# Antibody Fv design against RimM

The target was the PRC barrel domain of ribosome maturation factor RimM from Bifidobacterium longum: ADEWYPKDLIGLEARLVEGNGLGLPAGQVVGKVVDVVDSPAQSLLKIRLTEPVVTGQNSKGEDVVEKTALVPFVEALVPDIDLEEQYLTLDPPGGL

The starting Fv, numbered sequentially along each chain, was: VH: QVQLVQSGSELKKPGASVKVSCKASGYTFTGYEMHWVRQAPGQGLEWMGWIIVGTGEPTYADDFKGRFVFSLDTSVSTAYLQISSLKAEDTAVYYCARSDPVGNTLNYWGQGTLVTVSS VL: DIVMTQSPLSLPVTPGEPASISCKSSQSLVLGNKGVNALAWYLQKPGQSPQLLIYWGVIRASGVPDRFSGSGSGTDFTLKISRVEAEDVGVYYCKQLFPPQAFGQGTKLEIK

Computed backbone of the complex, before any changes:
Amino acid sequence: ADEWYPKDLIGLEARLVEGNGLGLPAGQVVGKVVDVVDSPAQSLLKIRLTEPVVTGQNSKGEDVVEKTALVPFVEALVPDIDLEEQYLTLDPPGGL
Amino acid sequence: QVQLVQSGSELKKPGASVKVSCKASGYTFTGYEMHWVRQAPGQGLEWMGWIIVGTGEPTYADDFKGRFVFSLDTSVSTAYLQISSLKAEDTAVYYCARSDPVGNTLNYWGQGTLVTVSS
Amino acid sequence: DIVMTQSPLSLPVTPGEPASISCKSSQSLVLGNKGVNALAWYLQKPGQSPQLLIYWGVIRASGVPDRFSGSGSGTDFTLKISRVEAEDVGVYYCKQLFPPQAFGQGTKLEIK
């Protein structure tokens, strides 16, 4: 079945799928699932990033460094989940 | 912290060439793509294409096939944009930007390099 | 290639009032069957490089005030600012994420 419990997804390593849109190596680790967040449209995976990301500046002019990013939990973006090997794959849409 | 620092402004004559550099620091350079974006004076942003840092393989938007060449020097974590046979309409600010593989967004931008082409 | 069309191109707004920016794509940006869209919004403040505001159509980047929201699906997208502040001045761009990628023309938001 395609049903997943949040506890089964938390802790999974996030790896890029073969042929991903960014042209990066298949299986490259880009983060780890730390939470599953419900939203009205669909669940979101909260991924702790291997490389933190600056997303803007706060009101004091300091860089806001984000250690996580949200990915909608849909087959198009998360094509594979392997609970035995403890990873899932991400497929960013850039690689036509 | 991640930084993209571009080379300084350039003043060129038509027919010359220019090479804009974009030096990356604060991350593993070979793990990401580098995008180039053009902004002509008073105009909007134009996606020029990207280069896959791990392979060196460039992809160009149709309007930028020909005189525009993306390249890399991974030993100094630097991406380059070279424009040959410069025309007046190449006058613009040129940005480098790094994608985020998880969010698939351009999160880090260089400060821009103004290239002015005039007689 | 996917063409992105923004409207309006110029948007004068009184501080404290809402603002709404439209972005339309020539092809659907939906990923899969769940209404996820390959669309981002950027702001370029005067004299600055662009900065990310919204990704996947609806998700605010960290540090972006909650007065900014993205909505829409398919070919029709909207960025809303619930109460415009002086710091919101700049040019707003939508961007589709399928190669070849493409920006909209930009919407210049001005106070007054």

Every structure and binding outcome described here comes from computational prediction rather than measurement.

## 1. VH I52V / VL N33D

Put simply, VH I52V / VL N33D was predicted to make the binder stick more tightly, and it became the parent sequence. In CDR-H2, the smaller Val52 lay against target Gly23 just as isoleucine had. VL position 33 had no lasting contact either way, so the contacts did not explain the gain.

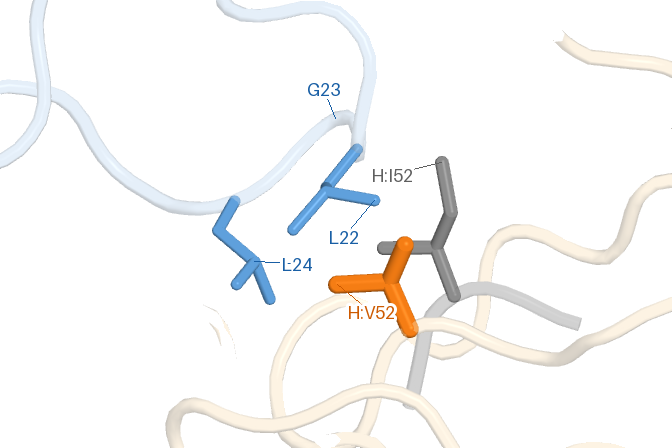
VH I52V near target Leu22, Gly23 and Leu24, with the old side chain gray, the new one orange and the target blue. Throughout, dashed lines are the polar contacts of just the one model drawn; the discussion ignores those that don't recur across predictions.

## 2. VH E33L/G103T

VH E33L/G103T improved predicted binding, and both changes were kept. In CDR-H1, Glu33 had rested on target Leu22, whereas Leu33 reached Leu24 as well. A hydrocarbon side chain probably suited these leucines better than a carboxylate. Thr103 in CDR-H3 added only glancing contacts with target Ala69, Leu70 and Pro93, though its share could not be separated.

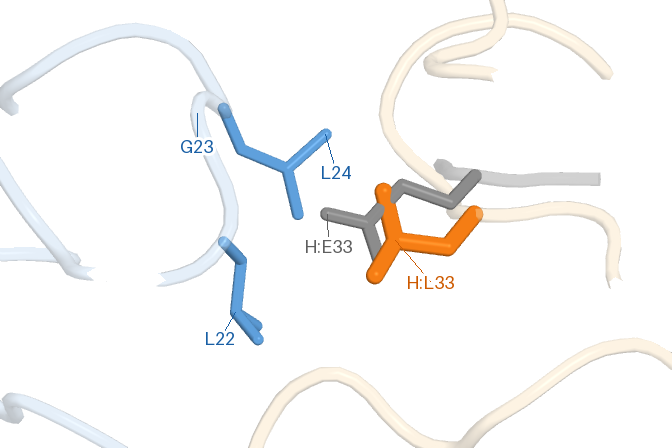
VH E33L with target Leu22, Gly23 and Leu24.

## 3. VH G31N/L33P

The predicted affinity of VH G31N/L33P was compromised, and the parent sequence stayed. Asn31 in CDR-H1 kept glycine's backbone hydrogen bond to target Gln28 and also leaned against that residue. Pro33 held target Leu24 but lost Leu22, so poorer coverage of the leucine pair may have contributed.

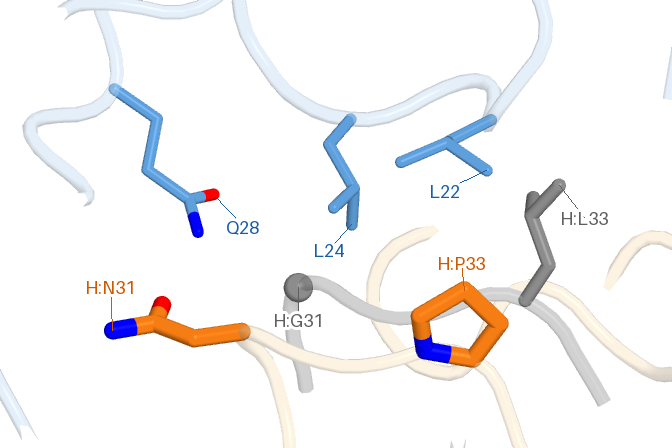
VH G31N/L33P with target Leu22, Leu24 and Gln28.

## 4. VL L31H/Y55D

The VL L31H/Y55D variant looked like a worse binder than the parent sequence in the prediction and was dropped. In CDR-L1, His31 retained leucine's contact with target Leu77, added Pro92 and Pro93, and hydrogen-bonded to the Asp91 backbone. Framework Tyr55 had covered target Leu70 and bonded to its backbone. The short, charged Asp55 did neither, a plausible cost.

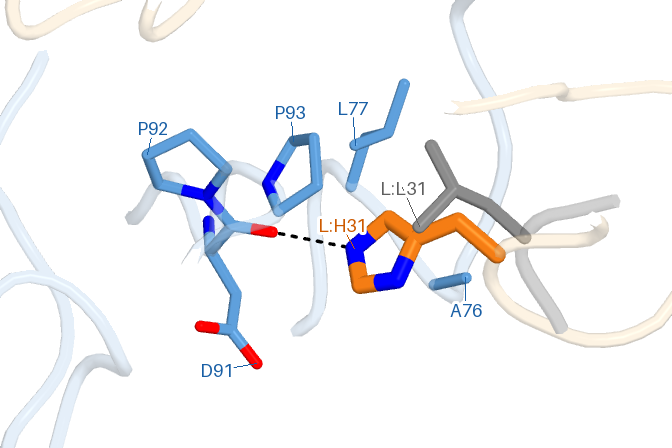
VL L31H with target Leu77, Asp91, Pro92 and Pro93.

## 5. VH Y32R / VL G35D

In short, VH Y32R / VL G35D was predicted to leave the binder sticking about as tightly as before, and was not adopted. VH Tyr32 had only grazed target Leu24 and Glu51, while arginine formed a salt bridge with Glu51. VL Asp35 brushed target Gln42, where glycine had no regular partner. The new charge pair may have barely repaid the cost of shedding water.

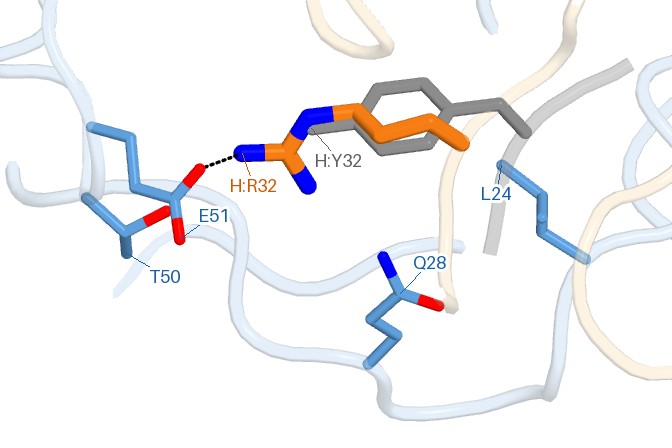
VH Y32R with target Leu24, Gln28 and Glu51.

## 6. VL A38V

VL A38V strengthened modelled binding and entered the parent sequence. Both residues at this CDR-L1 position sat against target Pro93, but valine's extra methyl groups probably fitted the ring more snugly. VL Phe98 left Pro93, while VL Leu97 gained a backbone hydrogen bond with target Gly94, and VL Leu31 and Pro99 reached target Ala76 and Leu96, respectively.

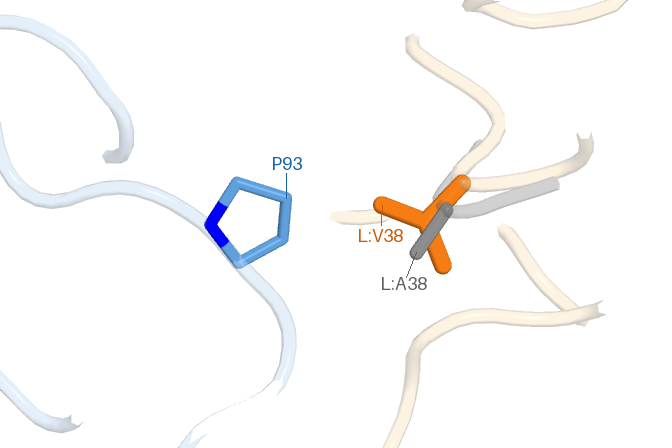
VL A38V with target Pro93.

## 7. VL L31W

Computed affinity fell with VL L31W, which was discarded. Tryptophan kept leucine's contacts with target Ala76 and Leu77, adding Pro93 and a hydrogen bond to the Ala76 backbone. However, the Gly94 and Leu96 contacts gained with VL A38V disappeared, as did that of VH Val102 with target Ile47. The bulky ring may have disturbed the surrounding fit.

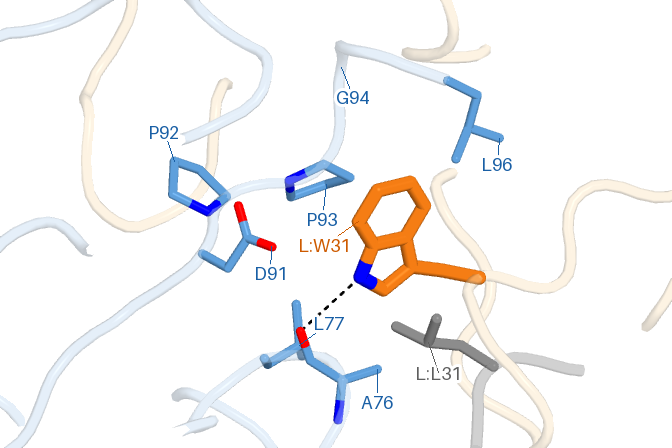
VL L31W with target Ala76, Leu77, Pro93, Gly94 and Leu96.

## 8. VH V102A / VL L31Q

The VH V102A / VL L31Q variant was predicted to bind neither better nor worse than the parent sequence, which was retained. Val102 in CDR-H3 had nestled among target Val30, Ile47, Leu49 and Leu90, a hydrophobic cluster that alanine only skimmed. VL Gln31 likewise made lighter contact with target Ala76 and Leu77. The contacts did not reveal why this looser packing was tolerated.

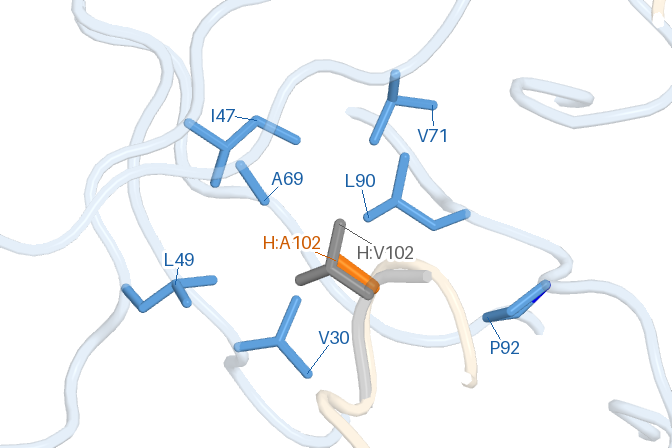
VH V102A with target Val30, Ile47, Leu49 and Leu90.

## 9. VH G31D/T59S

Put simply, VH G31D/T59S was expected to make the binder stick less tightly, and it was set aside. Asp31 preserved the backbone bond to target Gln28 and added packing there. Position 59 in CDR-H2 had no persistent contact before or after. VL Pro99 lost target Leu96, but the cause of the decline remained unclear.

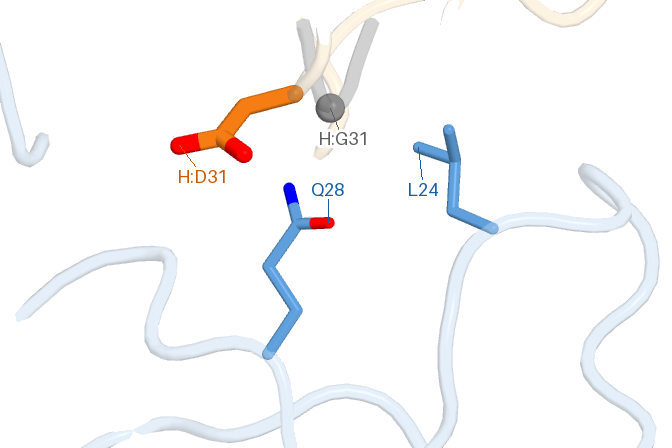
VH G31D with target Leu24 and Gln28.

## 10. VH R98K / VL I59R

VH R98K / VL I59R greatly weakened predicted binding and was not kept. In the parent sequence, VH Arg98 formed a salt bridge with target Glu51, and Ile59 in CDR-L2 lay across target Leu44 and Leu70. The variant could not be placed reliably, so its contacts were unknown. A charge facing two leucines was a plausible liability, though the lysine may also have mattered.

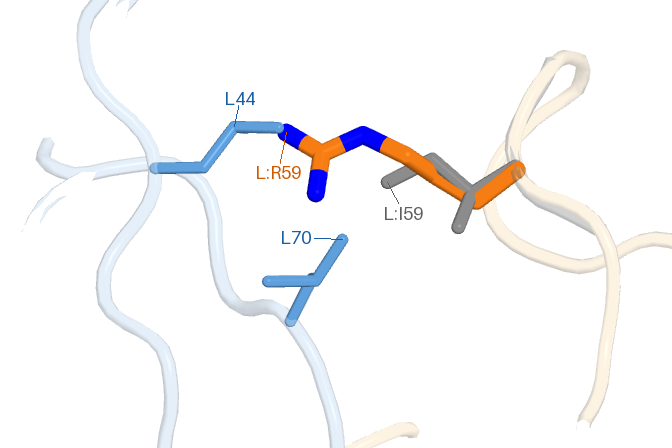
VL I59R laid onto the parent sequence's pose, with target Leu44 and Leu70.

## 11. VH L33Q/T103S

Predicted affinity for VH L33Q/T103S was reduced, leaving the parent sequence in place. Gln33 still touched target Leu22 and hydrogen-bonded to its backbone, but gave up Leu24. Of threonine's light contacts, Ser103 kept only target Ala69. Both changes removed nonpolar surface, for which the new bond apparently did not compensate.

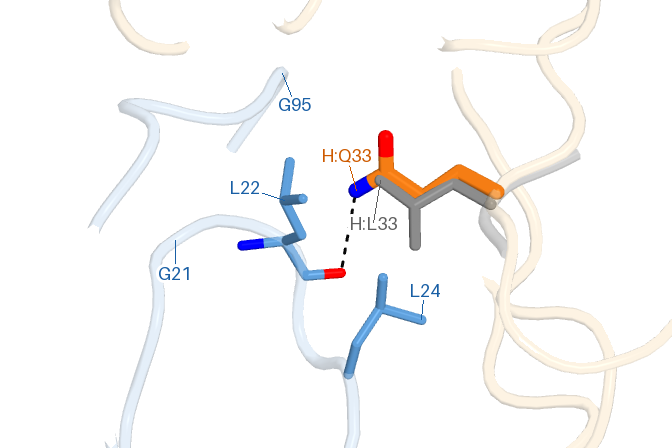
VH L33Q with target Gly21, Leu22 and Leu24.

## 12. VH N107K / VL Y55F

As modelled, the VH N107K / VL Y55F variant looked like a far worse binder than the parent sequence and was dropped. In CDR-H3, Asn107 had grazed target Lys67, whereas lysine formed a salt bridge with Glu66. VL Phe55, lacking the hydroxyl, lost the backbone bond to target Leu70 and most of its packing there. Together with Y55D, this suggested that tyrosine anchored the region, although neither change was tested alone.

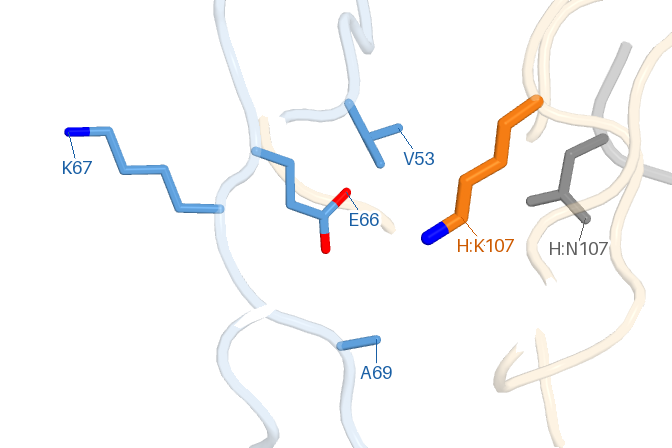
VH N107K with target Val53, Glu66 and Lys67.

## 13. VH R98Y / VL W56F

In plain terms, VH R98Y / VL W56F left the binder's predicted grip about the same, and was not carried forward. VH Tyr98 replaced the salt bridge to target Glu51 with a faint contact. In CDR-L2, Phe56 lost tryptophan's hydrogen bond to the target Leu70 backbone but still covered Pro72, Leu77 and Pro93. Aromatic packing therefore seemed more important here than either polar link.

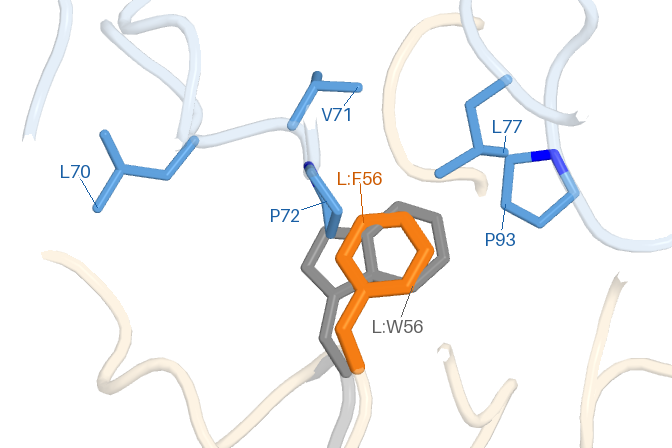
VL W56F with target Leu70, Pro72, Leu77 and Pro93.

## 14. VL I59L/P99L

VL I59L/P99L improved computed binding and became the parent sequence. Leu59 stayed on target Leu44 and Leu70, preserving the nonpolar match. In CDR-L3, Pro99 had contacted target Gly95 and Leu96, while leucine lay along Gly94 and Gly95. Glycines leave their backbone accessible, which may have suited the longer side chain, but either change could have supplied the gain.

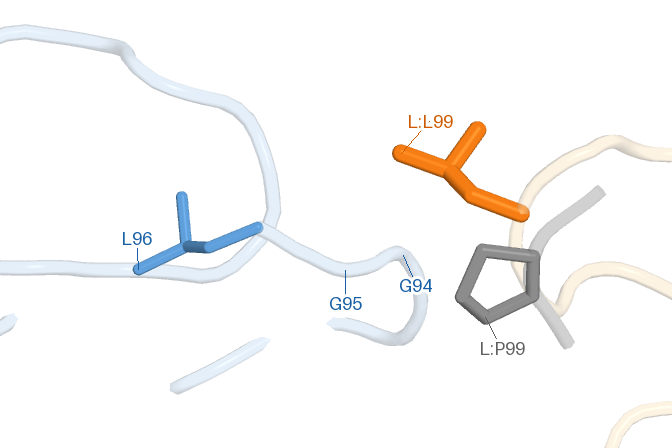
VL P99L with target Gly94, Gly95 and Leu96.

## 15. VH G31S / VL L31K

Predicted affinity for VH G31S / VL L31K was severely compromised, and neither change was kept. VH Ser31 maintained the backbone bond to target Gln28. VL Lys31 left target Leu77 for Pro93 and a salt bridge with Asp91, while VH Val102 lost target Ile47. Trading hydrophobic packing for a charge pair may have hurt, though every variant replacing VH Gly31 had also fared worse.

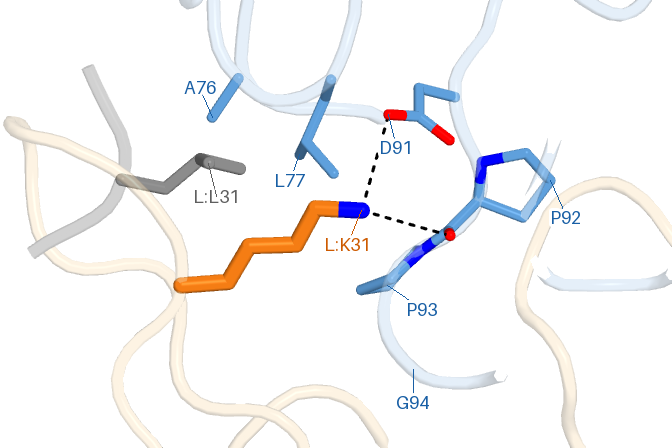
VL L31K with target Leu77, Asp91 and Pro93.

## 16. VH L33Y/N104I

The VH L33Y/N104I variant was predicted to be a much worse binder than the parent sequence and was discarded. Tyr33 still contacted target Leu22 and Leu24. Asn104 in CDR-H3 had touched target Leu22 and hydrogen-bonded to the Pro93 backbone, whereas isoleucine merely rested on Pro93. The lost bond, crowding by tyrosine, or both may have been responsible.

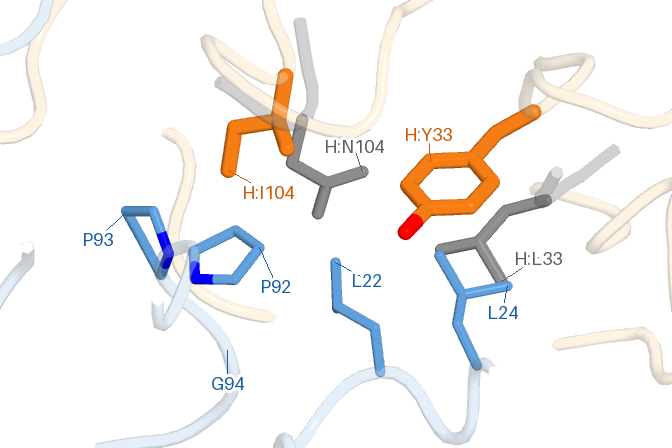
VH L33Y/N104I with target Leu22, Leu24 and Pro93.

## The resulting design and what RimM favors

Variant 14 was the best overall, carrying VH E33L/I52V/G103T and VL N33D/A38V/I59L/P99L. It had a confidently modelled interface and was predicted to bind far better than the starting Fv.

Its sequence was: VH: QVQLVQSGSELKKPGASVKVSCKASGYTFTGYLMHWVRQAPGQGLEWMGWIVVGTGEPTYADDFKGRFVFSLDTSVSTAYLQISSLKAEDTAVYYCARSDPVTNTLNYWGQGTLVTVSS VL: DIVMTQSPLSLPVTPGEPASISCKSSQSLVLGDKGVNVLAWYLQKPGQSPQLLIYWGVLRASGVPDRFSGSGSGTDFTLKISRVEAEDVGVYYCKQLFLPQAFGQGTKLEIK

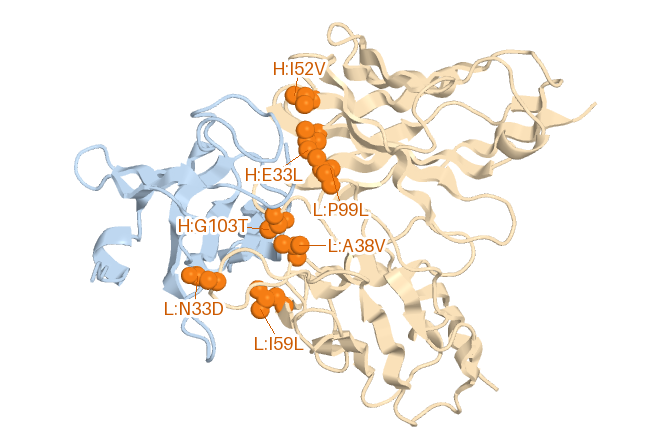
The whole final complex, with the target pale blue, the binder pale orange and side chains differing from the start as orange spheres.

The predictions favored medium-sized hydrophobic side chains: VH Leu33 on target Leu22 and Leu24, VL Val38 on Pro93, VL Leu59 on Leu44 and Leu70, and VL Leu99 along Gly94 and Gly95. VH Val102 occupied the target's Val30, Ile47, Leu49 and Leu90 cluster, although a variant with alanine there held level. At VL position 56, either tested aromatic ring appeared able to cover target Pro72, Leu77 and Pro93.

The polar contacts that seemed most worth preserving were those from VL Tyr55 and VH Asn104 to the target backbone at Leu70 and Pro93. Glycine was preferred at VH position 31, facing target Gln28. These preferences came from paired changes and remained tentative.

The predictions argued against tryptophan at VL position 31 and, less directly, against charges at VL positions 31, 55 and 59 or proline, glutamine and tyrosine at VH position 33. No variant that introduced a salt bridge through a changed residue improved predicted binding, so a close nonpolar fit with the backbone bonds intact appeared to suit this target best.